# Fitting a nanobody to a surface of strands and loops

A protein surface made of charged side chains, prolines and glycines poses an awkward chemical problem. The charges are well solvated, so a binder must compensate for any water it displaces. Proline offers a small nonpolar ring, and glycine offers little beyond backbone. Such a patch, spread over strands and loops, is the site on our target, a helix-turn-helix transcriptional regulator from Streptomyces. The binder is a 120-residue nanobody. All structures and binding effects described here come from computed models of the complex, not from measurement.

Target sequence: MTTPAAPPADGLDRVAPRLRDMRRSRGLTLEAAAQRAGLSPAHLSRLETGHRQPSLPMLLALARIYGTTVGEVLGELPPEEQPVIRGGRTAPMNADGWTYHQVGASGRAMQALRVVVPYGAQGDLVRVHPGEEWLYVLSGRLRLALGDTVHEMGPGDSAHFDSLTPHRIAAAGPEGAELLFMHTLLQSPDLHPHV

Starting nanobody: EVQLVESGGGLVQAGGSLRLSCAASGFTVSNNAMTWYRQAPGKEREWVAAILASGTTNYADSVKGRFTISRDNSKNTVYLQMNSLKPEDTAVYYCNVFLRNRGGKFEDYWGQGTQVTVSS

Predicted complex (target, then binder):
Amino acid sequence: MTTPAAPPADGLDRVAPRLRDMRRSRGLTLEAAAQRAGLSPAHLSRLETGHRQPSLPMLLALARIYGTTVGEVLGELPPEEQPVIRGGRTAPMNADGWTYHQVGASGRAMQALRVVVPYGAQGDLVRVHPGEEWLYVLSGRLRLALGDTVHEMGPGDSAHFDSLTPHRIAAAGPEGAELLFMHTLLQSPDLHPHV
Amino acid sequence: EVQLVESGGGLVQAGGSLRLSCAASGFTVSNNAMTWYRQAPGKEREWVAAILASGTTNYADSVKGRFTISRDNSKNTVYLQMNSLKPEDTAVYYCNVFLRNRGGKFEDYWGQGTQVTVSS
């Protein structure tokens, strides 16, 4: 199931400042955190400055004390602990002129994005995956290709389709398009239909 | 019932500035992508700038860095600030919105346009 999506080779370099920030954000002194972790304050200081690398047991102990996970300490996933995600708290992800805002919790079966599609950019070739896709146009004009059929869409229109259907989206007008996009993150056994 | 009224055009020397306004009624500006186009004599209407419902803005390459689209939601009005104007910016400027009509089909709505003339 999970190949550890190992952080980049330099992930451990980012651990030290992350540990310090987590300690400070919980209002813990170096002395208090070190005592709870079974470490000397000098040892914890070296971990927070990068002069010493933490062992896995040490990461587990610190993660427990700071109320987090080893994955979050290593920078693998942002913490998504609340059911309400406030707008403006997530950084947009930009790729090839497109802007993506995650608007759903990571690691859930349903993934949700707010997407801004610029006019004139080539739409990404969409790789087929098991699951379902749903999208809803917030503003602008969208062209949706499903298999060999092209659909023109505007604000308030939605589409719901099987992810295995080849699909591609593009802005249909020079203003671009803004949409909500949801898809299931499923490991479906039915990629290979029975019989 | 949808109405767009442009204003703020005029005659200006090259290097000058103008601010165009588009007062909208019959729909809410902040819920829609609002767009400026322009049409020079003998040429096809061309896109200039857009502001999406989110506030995201996009510009034609010919105006990037010189023009700024904005809106005032309390006045239901869209603006186009045009700086460093060039003679090739001379055109009638139109405000546009793409909305569903009474028959359920999407339709472009246009204002009457406002003339911008940039002298050398």

Residues are numbered sequentially along each chain, without an antibody numbering scheme.

In the starting model, the nanobody's A33 (CDR1) and A50 (CDR2) rest against target E175, while framework residues Y37 and W47 meet target P174. In CDR2, the backbone of A53 hydrogen-bonds to target S139, and S54 bonds to target E178. CDR3 lays F98 against target R141 and F106 across target G154, P155 and D157. It also forms salt bridges from R100 to target D157 and from D108 to target R141.

Each mutant is made from the current lead, the best design up to that point, and is compared with it. Edits always refer to nanobody residues.

## 1. R100->K

Consider R100->K in CDR3. Relative to the starting design, the predicted affinity is lowered. R100 forms a salt bridge with target D157, whereas the lysine mutant has no reliable modelled pose. Lysine keeps the charge but replaces the broad guanidinium group with a compact amine, which may hold the carboxylate less securely in this design. R100 stays.

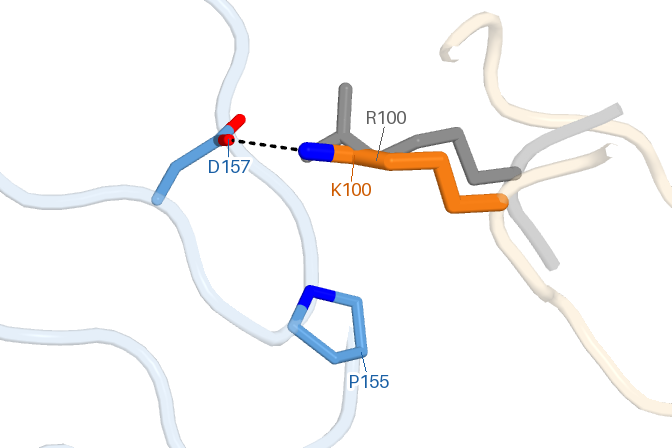
R100->K beside target P155 and D157, with the old side chain gray, the new one orange and target residues blue, as in all the close-ups. Here and below, any dashes link polar atoms that lie close in one sampled model; the text goes by what most predictions agree on, which may be fewer bonds.

## 2. S54->I

Applied to the current lead, S54->I in CDR2 is predicted to disfavor binding. Serine hydrogen-bonds to target E178 through both its backbone and its hydroxyl. The isoleucine mutant cannot be placed with confidence, so its contacts are unknown. A branched hydrocarbon may be hard to accommodate where the backbone must approach a carboxylate. The edit is dropped.

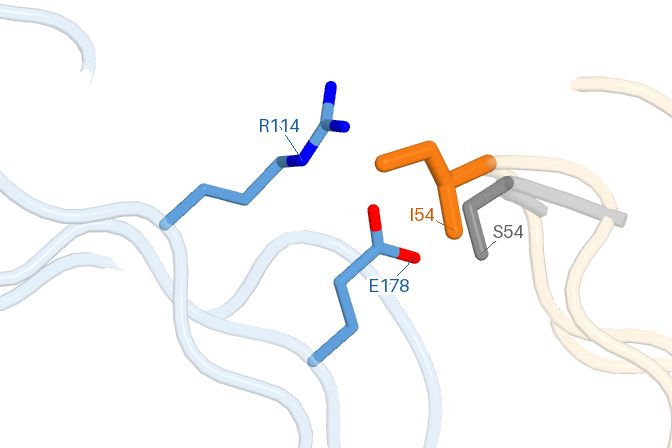
S54->I with target R114 and E178.

## 3. A33->H

Modeling suggests that, upon A33->H in CDR1, the nanobody loses affinity for the target. The alanine methyl group lies against target E175, and the histidine mutant yields no trustworthy complex. An imidazole ring is much larger and more polar, and either property could disturb a snug contact. Alanine is retained.

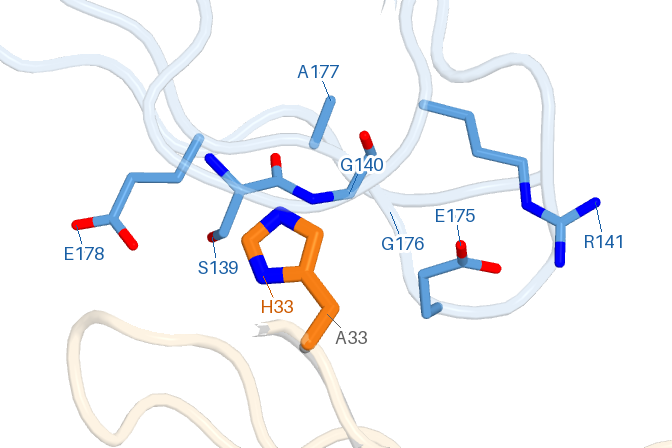
A33->H, laid onto the earlier design's pose, with target S139, G140, R141 and E175 through E178.

## 4. N32->Y

In mutant N32->Y, also in CDR1, predicted binding is enhanced. Asparagine only grazes target S139, but tyrosine lies against target P155. Aromatic rings are good partners for proline, whose ring hydrogens interact favorably with an aromatic face. This new contact plausibly outweighs the accompanying loss of the one between nanobody Y37 and target P174. The mutant becomes the current lead.

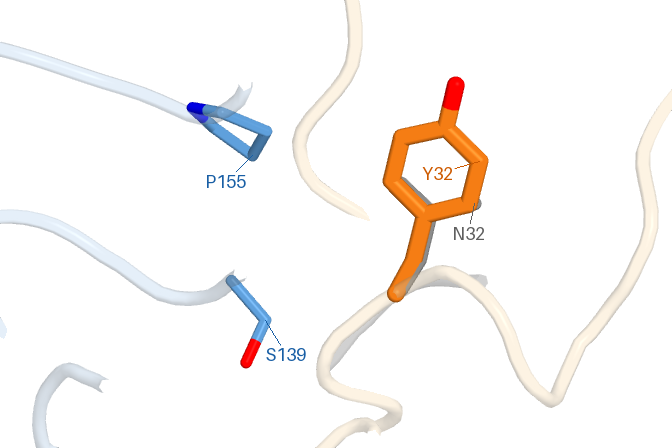
N32->Y with target S139 and P155.

## 5. R100->K

Consider R100->K again, now in the presence of Y32. The predicted affinity is neither appreciably raised nor lowered. This time lysine forms the salt bridge to target D157, as arginine does. The contrast with mutant 1 shows that an edit's effect depends on its background: perhaps Y32 steadies the complex enough for either cation to serve. With nothing gained, the current lead keeps R100.

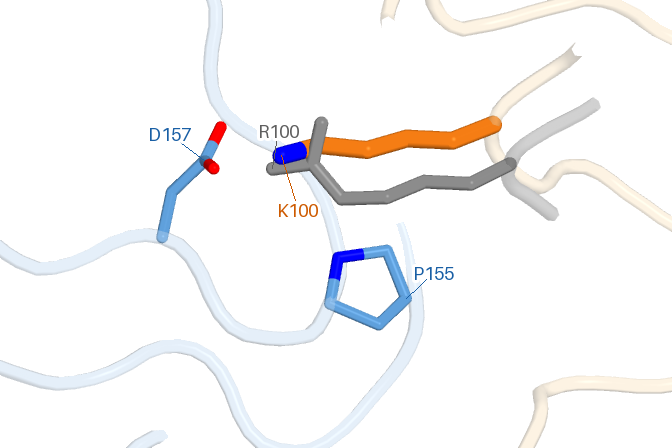
R100->K in the Y32 background, with target P155 and D157.

## 6. F98->D

The CDR3 edit F98->D is predicted to disfavor binding strongly. Phenylalanine lies against target R141, and with aspartate the model finds no dependable arrangement. An acid might seem a natural partner for arginine, but nanobody D108 already fills that role. The edit removes a broad nonpolar surface and probably puts like charges close together. It is not kept.

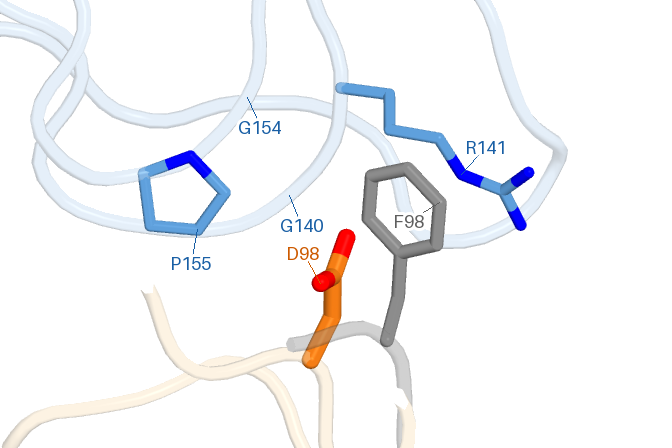
F98->D with target G140, R141, G154 and P155.

## 7. R100->H

Upon R100->H, the modelled nanobody loses much of its affinity. The lead's salt bridge to target D157 gives way to a complex too uncertain to interpret. Histidine is shorter than arginine or lysine and mostly uncharged at neutral pH. Taken with mutant 5, this suggests that the position needs both reach and positive charge. R100 remains.

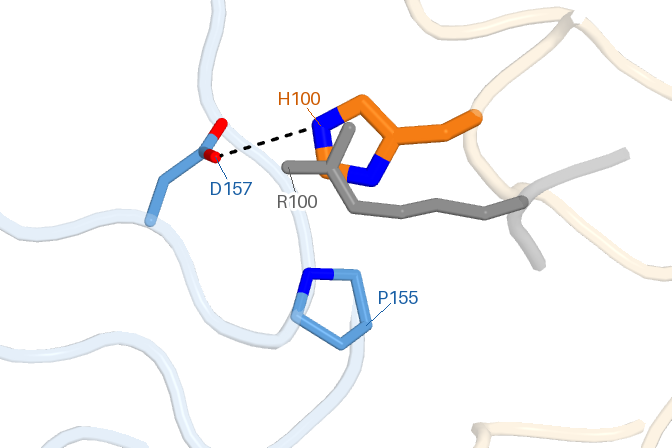
R100->H with target P155 and D157.

## 8. N58->L

In mutant N58->L, in CDR2, predicted binding is greatly diminished. Asparagine makes only marginal contact with target E175, yet the leucine mutant has no credible pose. So faint a contact does not explain so large a loss, although a hydrophobic side chain may be unwelcome beside this acidic loop. The current lead is unchanged.

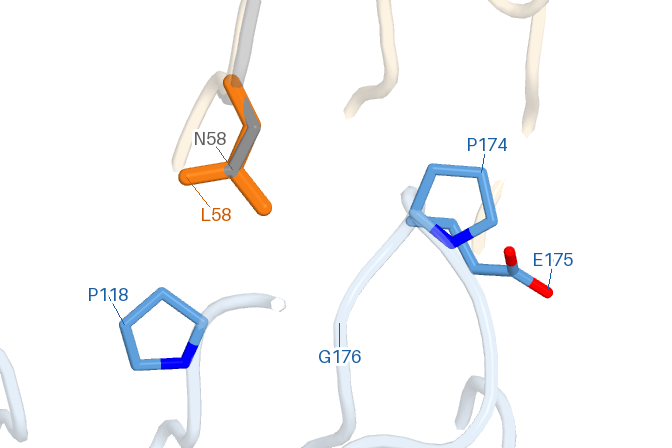
N58->L with target P118, P174, E175 and G176.

## 9. Y32->F/A33->P

Consider the paired CDR1 edits Y32->F/A33->P. Relative to the current lead, the predicted affinity is sharply lowered. In the lead, Y32 meets target P155 and A33 meets target E175; neither contact can be assessed in the poorly defined mutant complex. Phenylalanine lacks the tyrosine hydroxyl, while proline restricts the backbone and removes its amide hydrogen. Neither edit is tested alone, so the loss cannot be assigned to one of them. Both are discarded.

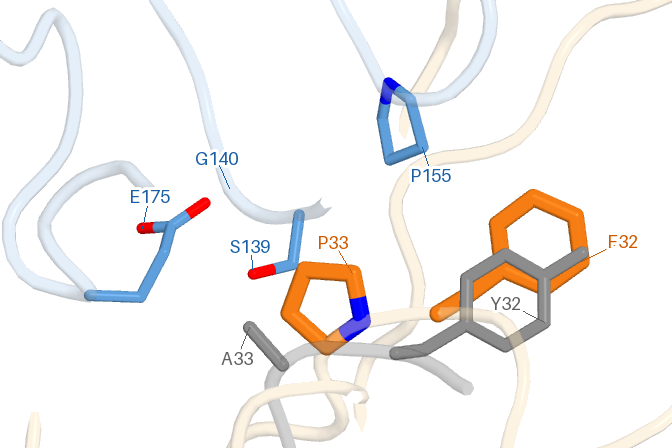
Y32->F/A33->P with target S139, G140, P155 and E175.

## 10. S54->T

Applied to the current lead, S54->T disfavors binding in the model. Threonine keeps a side-chain hydrogen bond to target E178 and adds close contact with target R114 and E178, but the bond from the nanobody backbone disappears. Threonine, like isoleucine, branches at its beta carbon. Both results fit the idea that such bulk keeps the backbone from settling against E178. Serine stays in the lead.

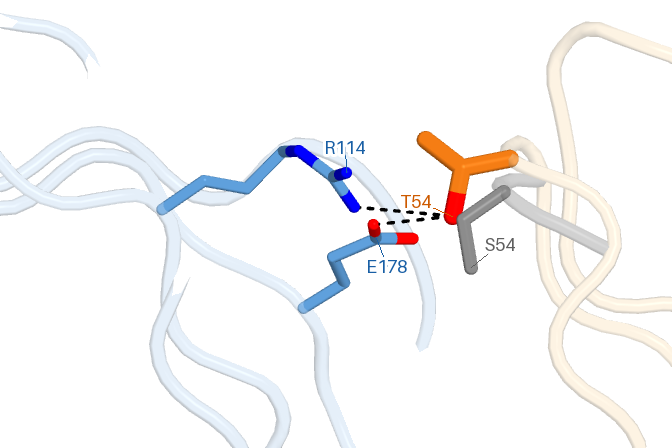
S54->T with target R114 and E178.

## 11. F106->Y

Modeling suggests that F106->Y in CDR3 costs the nanobody affinity. Tyrosine preserves the ring's contact with target G154, P155 and D157, and adds hydrogen bonds to D157 and to the backbone of G154 and P155. These contacts do not account for the decline. One possibility is that the new bonds fail to repay the cost of stripping water from the hydroxyl. F106 is retained.

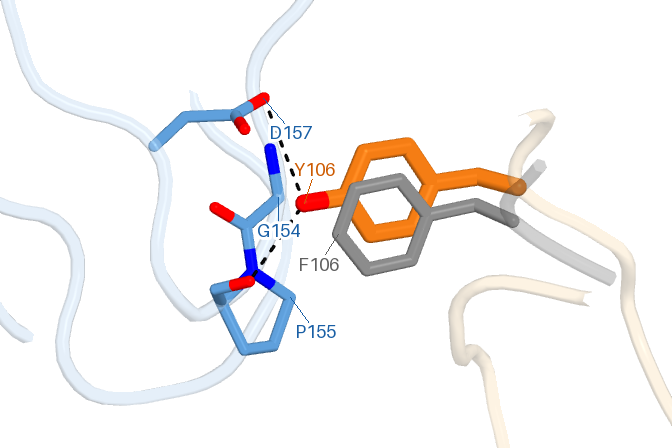
F106->Y with target G154, P155 and D157.

## 12. F98->R

In mutant F98->R, predicted binding is severely diminished. The ring that lies against target R141 is gone, and no convincing pose emerges. Repulsion between the arginines could contribute, but aspartate also fares badly here. The simpler inference, covering both charges, is that this position needs an uncharged surface for R141 to lie against. The lead keeps F98.

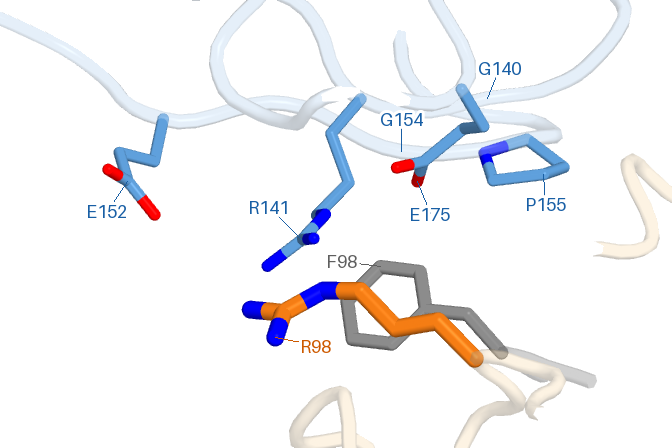
F98->R with target G140, R141, E152, G154, P155 and E175.

## 13. A33->S

Consider A33->S. The predicted affinity falls far below that of the current lead. Alanine contacts target E175, whereas the serine mutant cannot be positioned reliably. Serine is only slightly larger, so bulk alone is an unlikely explanation for the losses at this position. Together with the histidine result, this points to a preference for a small nonpolar group, despite the neighboring acid. A33 stays.

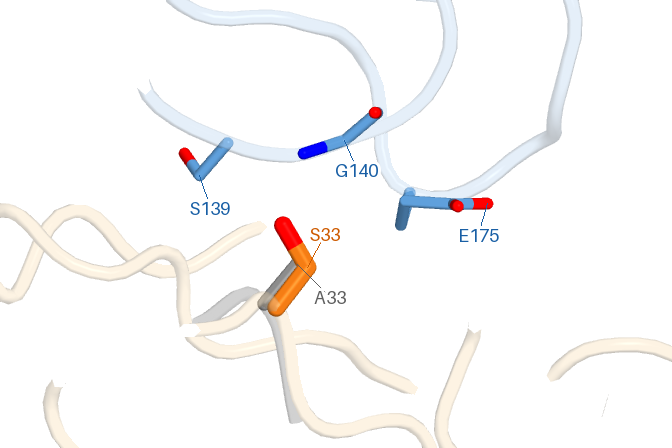
A33->S with target S139, G140 and E175.

## 14. T35->N

The edit T35->N, at the end of CDR1, is predicted to favor binding. Threonine scarcely reaches target E175, while asparagine sits against it, and nanobody W47 gains contact with E175 as well. Asparagine extends one atom farther from the backbone and may fill a gap with a group that tolerates the nearby charge. No new hydrogen bond is evident, so closer fit is the likelier reason. This mutant, carrying Y32 and N35, becomes the current lead.

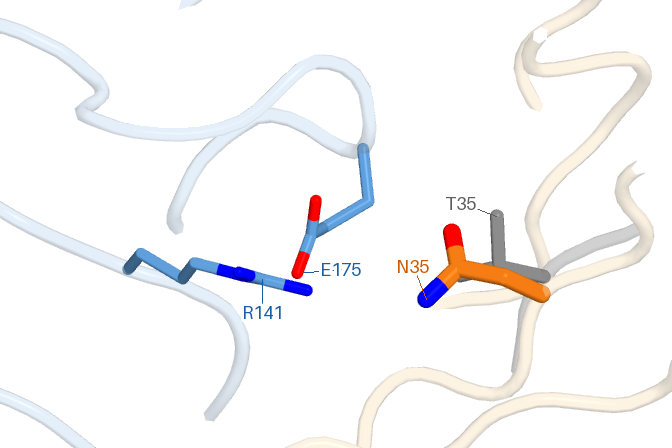
T35->N with target R141 and E175.

## 15. S54->G/N58->S

Modeling suggests that, upon S54->G/N58->S in CDR2, the nanobody gains affinity. Glycine gives up the side-chain hydrogen bond to target E178 but preserves the backbone one. N58, which in the current lead hydrogen-bonds to the backbone of target E175, becomes a serine that only brushes target P174 and E175.

The lost bonds do not explain the gain, though smaller side chains may let CDR2 seat more comfortably. That reading agrees with the isoleucine and threonine results at position 54, but neither edit can be credited individually. Both are carried forward.

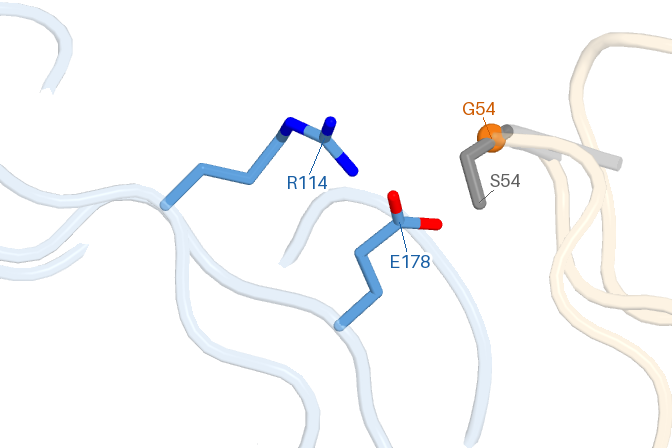
The S54->G edit with target R114 and E178.

## 16. L52->R

In mutant L52->R, in CDR2, predicted binding is diminished. Leucine rests against target E175. Arginine instead contacts target V116 and hydrogen-bonds to the backbone of E175, without forming a salt bridge. The edit thus appears to trade a useful nonpolar contact for a charge that has no partner. L52 is kept.

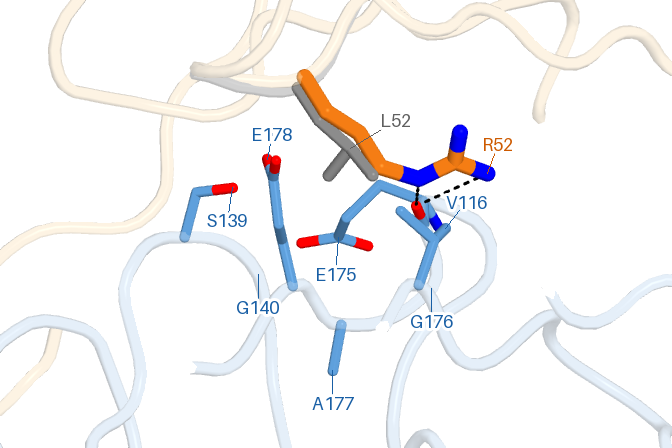
L52->R with target V116, S139, G140 and E175 through E178.

## What the target asks of a binder

The best design overall is mutant 15, which carries N32->Y/T35->N/S54->G/N58->S. Its predicted binding is far better than that of the starting nanobody, although the modelled interface is only moderately certain.

Final nanobody: EVQLVESGGGLVQAGGSLRLSCAASGFTVSNYAMNWYRQAPGKEREWVAAILAGGTTSYADSVKGRFTISRDNSKNTVYLQMNSLKPEDTAVYYCNVFLRNRGGKFEDYWGQGTQVTVSS

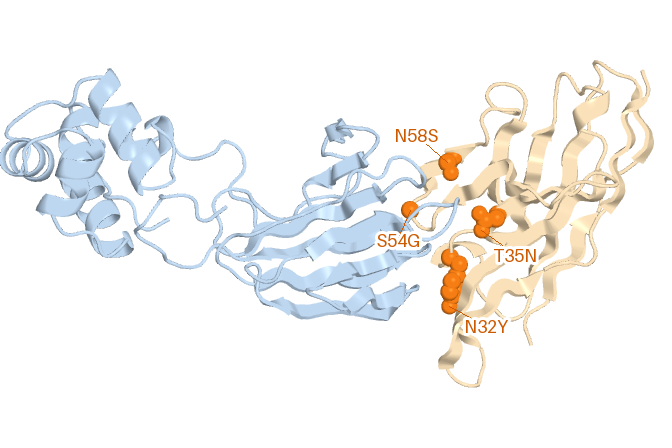
The final complex, with the target pale blue, the nanobody pale orange and side chains that differ from the start shown as orange spheres.

The predictions favor a close fit around target E175, supplied by the nanobody's A33, N35, A50 and L52, with W47 against the adjacent P174. Position 33 does best as alanine, position 35 as asparagine and position 52 as leucine. The nanobody backbone at positions 53 and 54 bonds to target S139 and E178, and small residues at 54 and 58 are favored as a pair.

Elsewhere, the models favor aromatic rings alongside salt bridges. Nanobody Y32 and F106 cover target P155, while F98 and D108 share target R141. Target D157 calls for a long cation at position 100, with arginine the more dependable choice.

The changes to avoid, on these predictions, are polar replacements at 33, charge at 52 or 98, beta branching at 54, leucine at 58, histidine at 100 and an added hydroxyl at 106. On this charged surface, the models reward a good fit more consistently than extra hydrogen bonds or charges.